Minibinder design against a Flavobacteriaceae lipocalin-like domain-containing protein

Target sequence: MKKLAFAVTILICCINMKCESNEDDLIDASNLLIGNWSEVQYDKENITFKRQNSLPENTYGISFRAKGNLVERSSGWCGTPPLHFSDYNGTWELTENVITITQNHFPNNYVWRIISVTETELVVTKALSEQEQDYRILMSLFDDINELIDGIACENAEDWAFAPYGSKSCGGPQGYVAYPKSIDVEAFLEKVEIYTQAENEYNIKWSVFSTCDITPQPTAVVCENGFPILKY

Starting binder: SEEEFEARRKMLRMQIFFELLLKYFSNSDDLSKLMYEANEMKREYAVKYGNSKYYPKLVAFMKEKLEEFLKKR

Folding the sequences together gives this model.
Amino acid sequence: MKKLAFAVTILICCINMKCESNEDDLIDASNLLIGNWSEVQYDKENITFKRQNSLPENTYGISFRAKGNLVERSSGWCGTPPLHFSDYNGTWELTENVITITQNHFPNNYVWRIISVTETELVVTKALSEQEQDYRILMSLFDDINELIDGIACENAEDWAFAPYGSKSCGGPQGYVAYPKSIDVEAFLEKVEIYTQAENEYNIKWSVFSTCDITPQPTAVVCENGFPILKY
Amino acid sequence: SEEEFEARRKMLRMQIFFELLLKYFSNSDDLSKLMYEANEMKREYAVKYGNSKYYPKLVAFMKEKLEEFLKKR
Repeated sequence: MKKLAFAVTILICCINMKCESNEDDLIDASNLLIGNWSEVQYDKENITFKRQNSLPENTYGISFRAKGNLVERSSGWCGTPPLHFSDYNGTWELTENVITITQNHFPNNYVWRIISVTETELVVTKALSEQEQDYRILMSLFDDINELIDGIACENAEDWAFAPYGSKSCGGPQGYVAYPKSIDVEAFLEKVEIYTQAENEYNIKWSVFSTCDITPQPTAVVCENGFPILKY
Repeated sequence: SEEEFEARRKMLRMQIFFELLLKYFSNSDDLSKLMYEANEMKREYAVKYGNSKYYPKLVAFMKEKLEEFLKKR
């Protein structure tokens, strides 16, 4: 099917970089977007890059080149370190502060809005749909849960418990989360409930599909290499 | 080590977020956008933890879930 061919195409990482590096080392005063950008950092929907003289080896980067040409240096889906990076060609178009990027090897585009661009830094944001905004709220609520247990090692299994979290559209929890008994358990379970209610509302608002299989409940928490593992 | 512990914790967080991403696309035909977002999530983790022993585990998890998601469609 075309869906599988799409996934296979994205997973192919066999094309080595062409000799296109070091083009245009100079900053273009007429359009600061032109240049090589790497050292990516993520903050929610914001993406920050640092300007480089050339795309660094062995790291993600993007080069906005003259005449709307673009090179994206990415490791693809080869997960075994050390990561192997390949260059992918595309095009870009700038209208006011909106960048439209098109990948040549796949007929799609995506849109970034420039927050700022300087001789040293590029900050862009992604335009988020209402559903994407709602999804990112769920991620933030889940992070609130994790902050309460962050950094606590699982040394003795008897010091840990588990609780259901989340909501499937067909009913029942999304899964289970382990927590140490040493924390403020009431506060933790309150944050879990806030997440659970928000996911339920998300599923209703966006008509999210789920299977009607019952999520298995764990029988125990065990500690493996300092981490709580749920046993089913 | 503290760095290794954090790398695993962040991998487990990303696995949950990736399953949530797939839930967002359960009613969508926009597979190009799904793959873009999946690549962004993978890349966000790799920025700090791409050389950790947990990165291959995250990539394998995401591949498995993507294949499973695509087969059901």

All structures and binding outcomes here were predicted by computation, and none was measured.

Step 1. F5Y changed the binder's Phe5, which lay in helix 1 against the target's Phe227. It ranked about level with the starting design, which remained the parent. Tyr5 kept the contact, so the added hydroxyl apparently mattered little.

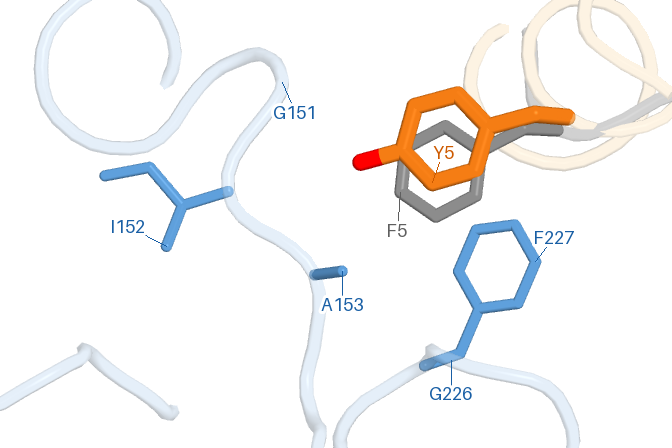
F5Y near the target's Gly226 and Phe227, with the old side chain gray, the new one orange and target residues blue. Only one of the repeated predictions is pictured each time, with dashes for its possible hydrogen bonds; some don't hold up in repeat predictions, and the text doesn't count them.

Step 2. F17I replaced a helix 1 ring that touched the target's Met139, Phe142 and Asp143, at a position whose backbone hydrogen-bonded to Tyr135. The replacement was expected to help and became the parent. Ile17 touched only Phe142, but the binder's Leu20 and Leu31 reached the target's Gln174 and Phe106, respectively. A smaller side chain may have let the binder seat more closely.

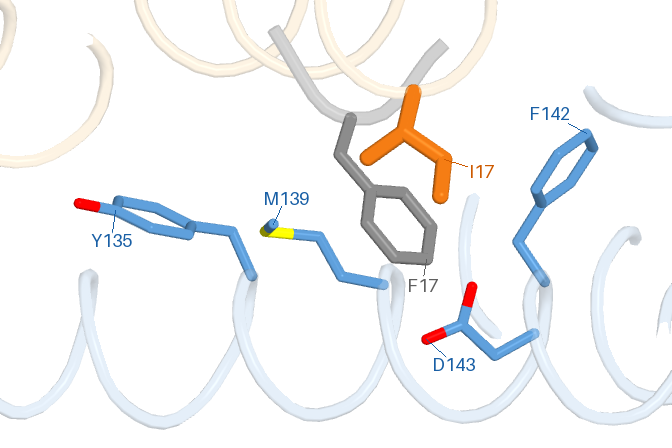
F17I beside the target's Tyr135, Met139, Phe142 and Asp143.

Step 3. R43K altered a helix 2 arginine that rested on the target's Tyr42 and Tyr60 and formed a salt bridge with Glu72. The ranking hardly moved, and the parent stayed. Lys43 lost Tyr42 but kept the other partners, suggesting that either positive side chain could serve.

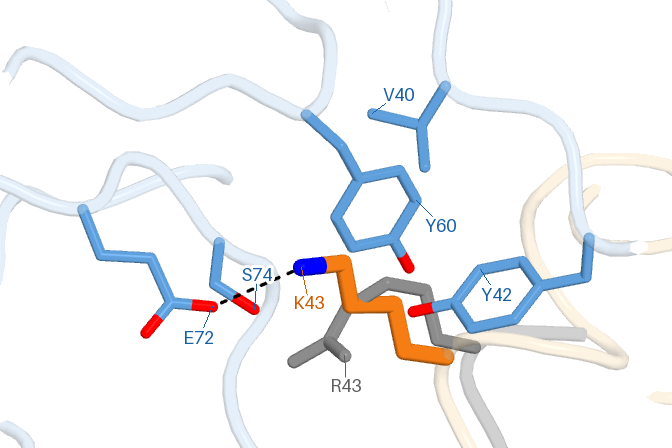
R43K with the target's Tyr42, Tyr60 and Glu72.

Step 4. F5V, R8M, A38V and N51L came together. Phe5 and Arg8 had leaned on the target's Phe227 and Ala38 on its Trp77, while Asn51 only grazed the loop around Pro81. The variant ranked far worse and was dropped. No reliable binding pose emerged, so the cause was unclear, though losing the ring at position 5 was one candidate.

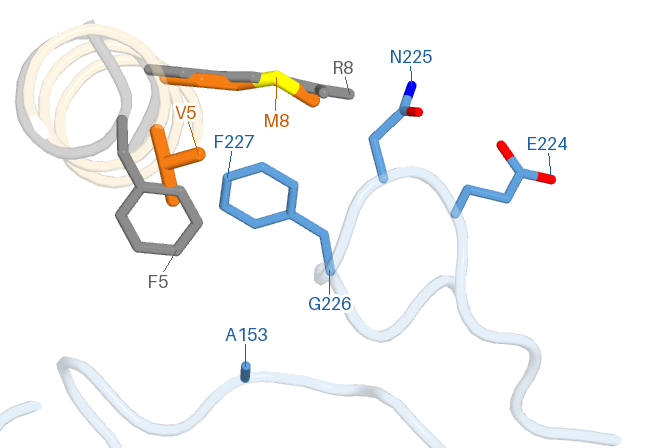
R8M and F5V near the target's Glu224, Gly226 and Phe227.

Step 5. I17M, N27R, K33R and R43F altered residues that touched the target's Phe142, Trp206 backbone, Glu132 and Tyr42/Tyr60/Glu72, respectively. The set was expected to hurt and was not kept. Met17 added the target's Met139, Arg27 lay along Ser207 to Phe209, and Arg33 still paired with Glu132. Phe43 lost the salt bridge, and the binder's Leu31 left the target's Phe106. Such losses may have outweighed the new packing, but no replacement could be singled out.

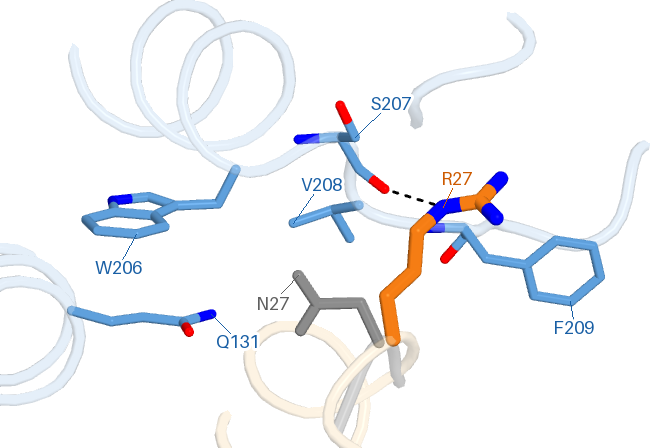
N27R beside the target's Trp206, Ser207, Val208 and Phe209.

Step 6. Y24L, L34V, E40L and R43K were combined. Tyr24 had sat among the target's Tyr135, Leu138, Met139 and Tyr202 and hydrogen-bonded to Tyr195. Leu34 had no lasting partner, Glu40 hydrogen-bonded to the target's Tyr42, and Arg43 paired with its Glu72. This design ranked far better and became the parent. Leu24 stayed in the hydrophobic patch and gained a backbone hydrogen bond to the target's Gln131, while the neighboring Phe25 reached Gln131 and Glu132. Leu40 covered the target's Tyr42, Lys43 kept its salt bridge, and Val34 stayed clear. Since R43K alone had been neutral, better nonpolar fit at 24 or 40 was a plausible but unisolated cause.

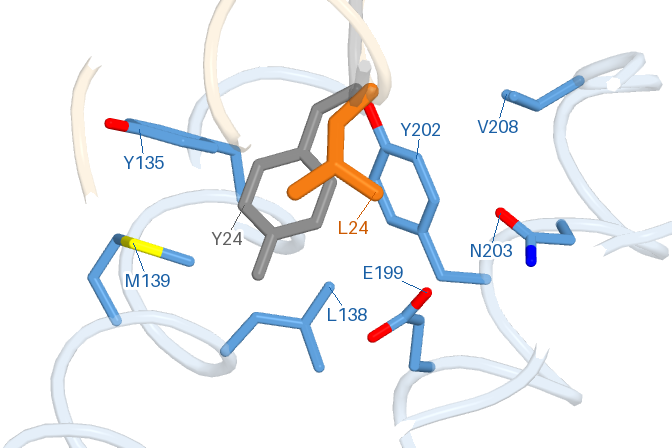
Y24L among the target's Tyr135, Leu138, Met139 and Tyr202.

Step 7. E44K reversed the charge of a helix 2 residue lying against the target's Tyr42. It was expected to make little difference, and the parent stood. Lys44 touched the same ring, so the contact probably did not depend on the sign of the charge.

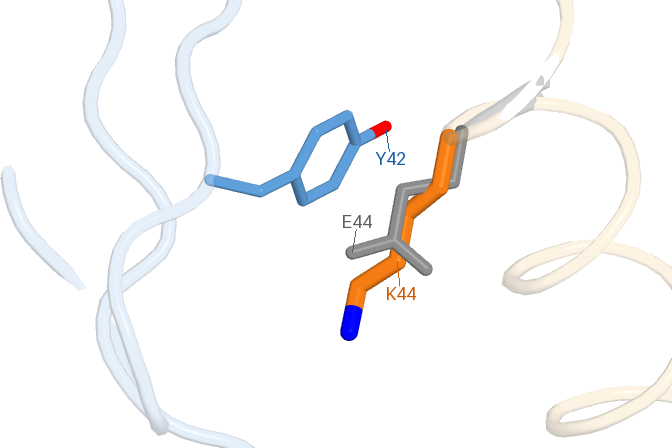
E44K next to the target's Tyr42.

Step 8. R13I replaced a helix 1 arginine that touched the target's Asn146 and formed a salt bridge with Asp150. It ranked worse and was discarded. Ile13 still reached Asn146 but could not pair with Asp150, which now had the binder's Glu6 nearby. Uncompensated negative charge was a likely cost.

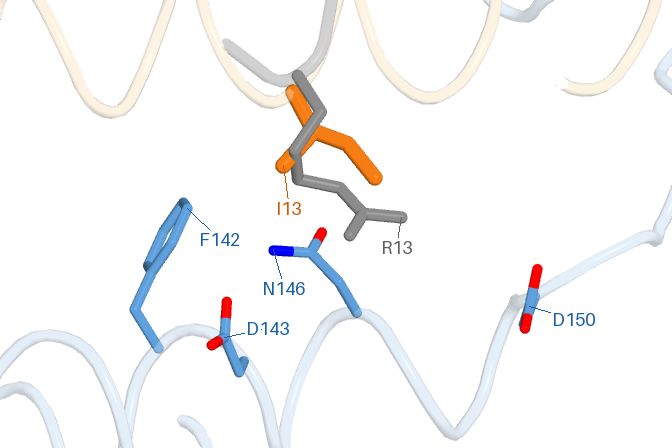
R13I near the target's Asp143, Asn146 and Asp150.

Step 9. Y36G removed a helix 2 side chain that contacted the target's Pro107, Tyr110 and Lys126 and hydrogen-bonded to Trp112. This was expected to hurt, so the parent was retained. Gly36 only brushed Lys126, and the binder's Leu31 and Met35 also lost contacts. The missing ring probably left a gap, and glycine tends to destabilize helices.

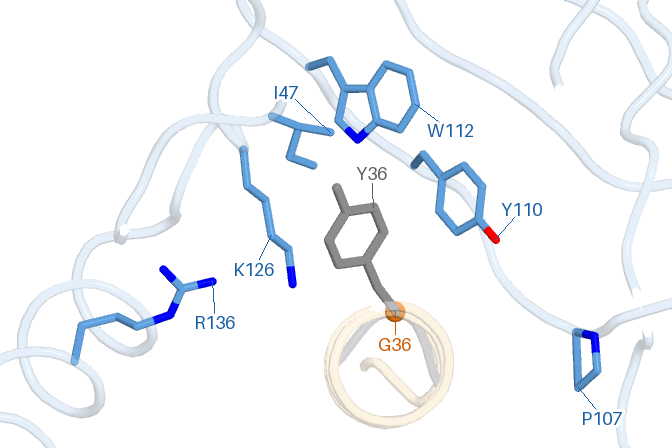
Y36G with the target's Pro107, Tyr110, Trp112 and Lys126.

Step 10. V59I enlarged a helix 3 residue resting on the target's Trp77 and Gly79. The variant ranked much like the parent and was not adopted. Ile59 had the same partners, so its extra carbon seemed to fit without adding anything.

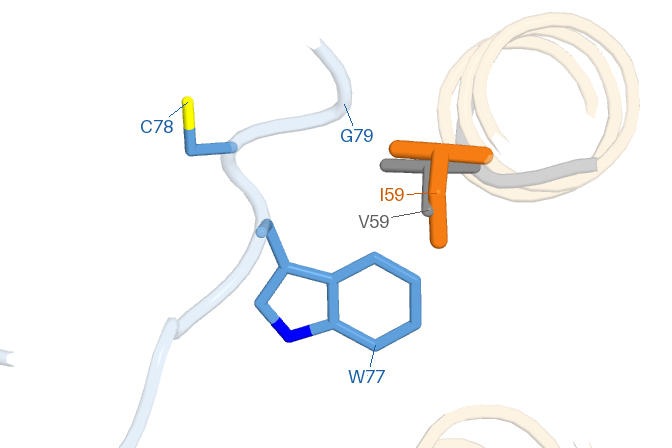
V59I against the target's Trp77, Cys78 and Gly79.

Step 11. R9L, L21I, L31M and Y55F changed residues that met the target's Asp150/Phe227, Tyr135, Phe106 and Gly79/Leu83, respectively. Together they ranked far worse and were set aside. Ile21 and Phe55 preserved their contacts, but Leu9 gave up the salt bridge to Asp150 and Met31 slipped off Phe106. Either loss could have contributed, the former echoing step 8.

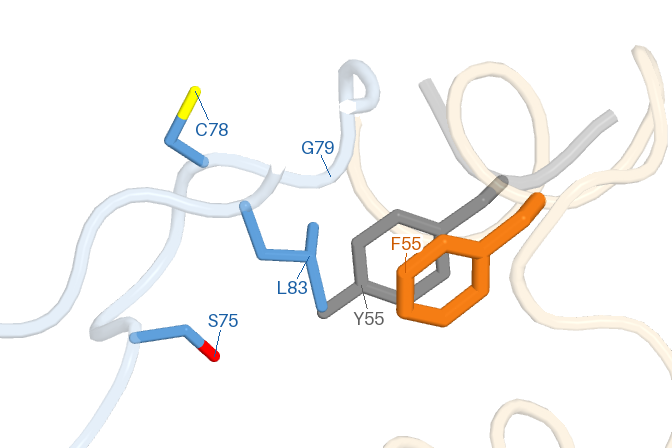
Y55F beside the target's Gly79 and Leu83.

Step 12. I16V, L24G, S28V and P56Y were applied at once. Ile16 had touched the target's Phe142, Leu24 its Tyr135 patch and Pro56 its Gly79 and Pro81, while Ser28 skimmed Gln131. The combination was expected to hurt greatly, and the parent was kept. The binder could not be placed with confidence. Stripping the side chain from position 24 was a reasonable suspect, though it was not tested alone.

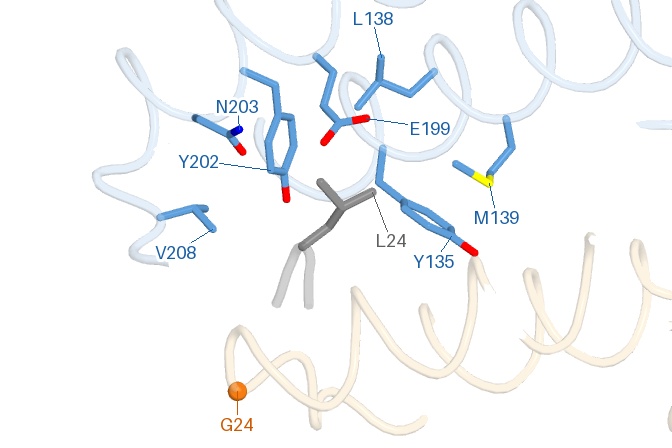
L24G, with the variant laid onto the parent's pose, near the target's Tyr135, Leu138 and Tyr202.

Step 13. L21F, F25Y, N27Q and M35F enlarged residues that touched the target's Tyr135, Gln131/Glu132/Tyr135, Ser207/Val208 and Trp77/Phe106, respectively. The result ranked far worse and was not carried forward. Phe21 gained Met139, but Tyr25 kept only Tyr135, Gln27 kept only Val208, and Phe35 had no stable partner. The binder's Ile17 also left the target's Phe142, suggesting that the combined bulk displaced the helices.

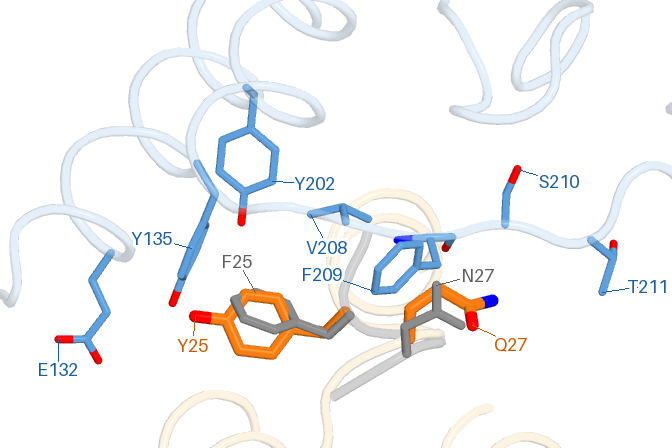
N27Q and F25Y, with the old binder laid onto the new pose, near the target's Glu132, Tyr135 and Val208.

Step 14. F5H changed the ring that lay on the target's Gly226 and Phe227. This replacement ranked far worse, leaving the parent in place. His5 made no persistent contact, and further along helix 1, Leu24 and Phe25 lost their links to the target's Gln131. As tyrosine had been tolerated, histidine was probably too small and polar to anchor this end.

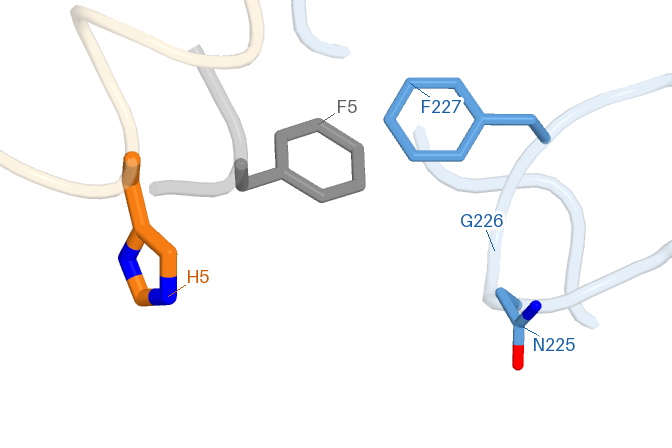
F5H near the target's Asn225, Gly226 and Phe227.

Step 15. R8I, L20I, E37D and K43Q altered residues that contacted the target's Phe227, Met139/Phe142/Gln174, Tyr135/Arg136 and Tyr60/Glu72, respectively. The ranking was essentially unchanged, and the parent remained. Ile8 still met Phe227, Ile20 kept only Phe142, and Asp37 preserved the salt bridge to Arg136. Gln43 lost the Glu72 salt bridge but hydrogen-bonded to Tyr42. That bridge therefore seemed dispensable, although the replacements might have offset one another.

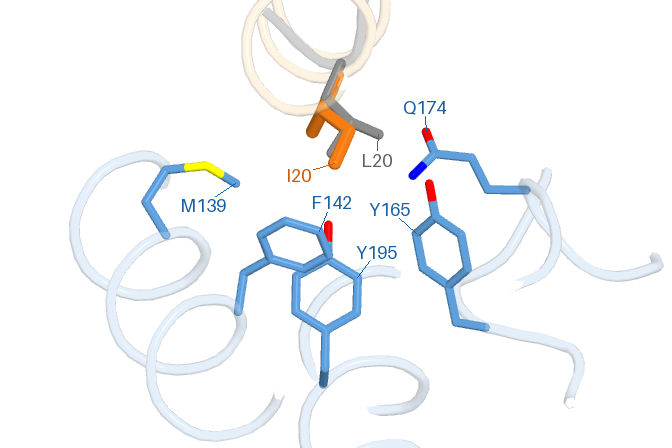
L20I among the target's Met139, Phe142 and Gln174.

The best design came from step 6 and carried F17I, Y24L, L34V, E40L and R43K. It ranked far better than the start, with a confidently predicted interface.

Final binder: SEEEFEARRKMLRMQIIFELLLKLFSNSDDLSKVMYEANLMKKEYAVKYGNSKYYPKLVAFMKEKLEEFLKKR

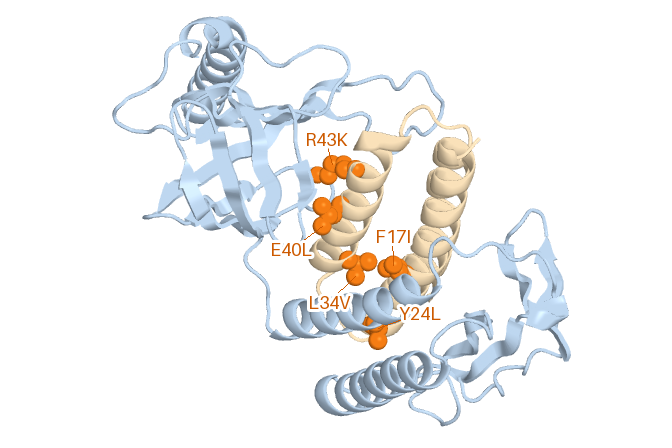
The final complex, with the target pale blue, the binder pale orange and side chains that differ from the start as orange spheres.

On binder helix 1, the predictions favored phenylalanine or tyrosine at 5 against the target's Phe227, isoleucine over phenylalanine at 17 against Phe142, and arginine at 13, probably also at 9, facing Asp150. On helix 2, they favored tyrosine at 36, reaching the target's Tyr110 and Trp112. Leucines at 24 and 40, on the target's Tyr135 patch and Tyr42, were favored only as part of a set. The best model also had binder Leu31 on the target's Phe106, and Met35, Asn39 and Val59 around its Trp77.

Binder positions 43, 44 and 59 tolerated some variation. The predictions argued against histidine at 5, glycine at 36 and loss of positive charge near the target's Asp150. Less directly, they also disfavored glycine at 24 and enlarging 21, 25, 27 and 35 together.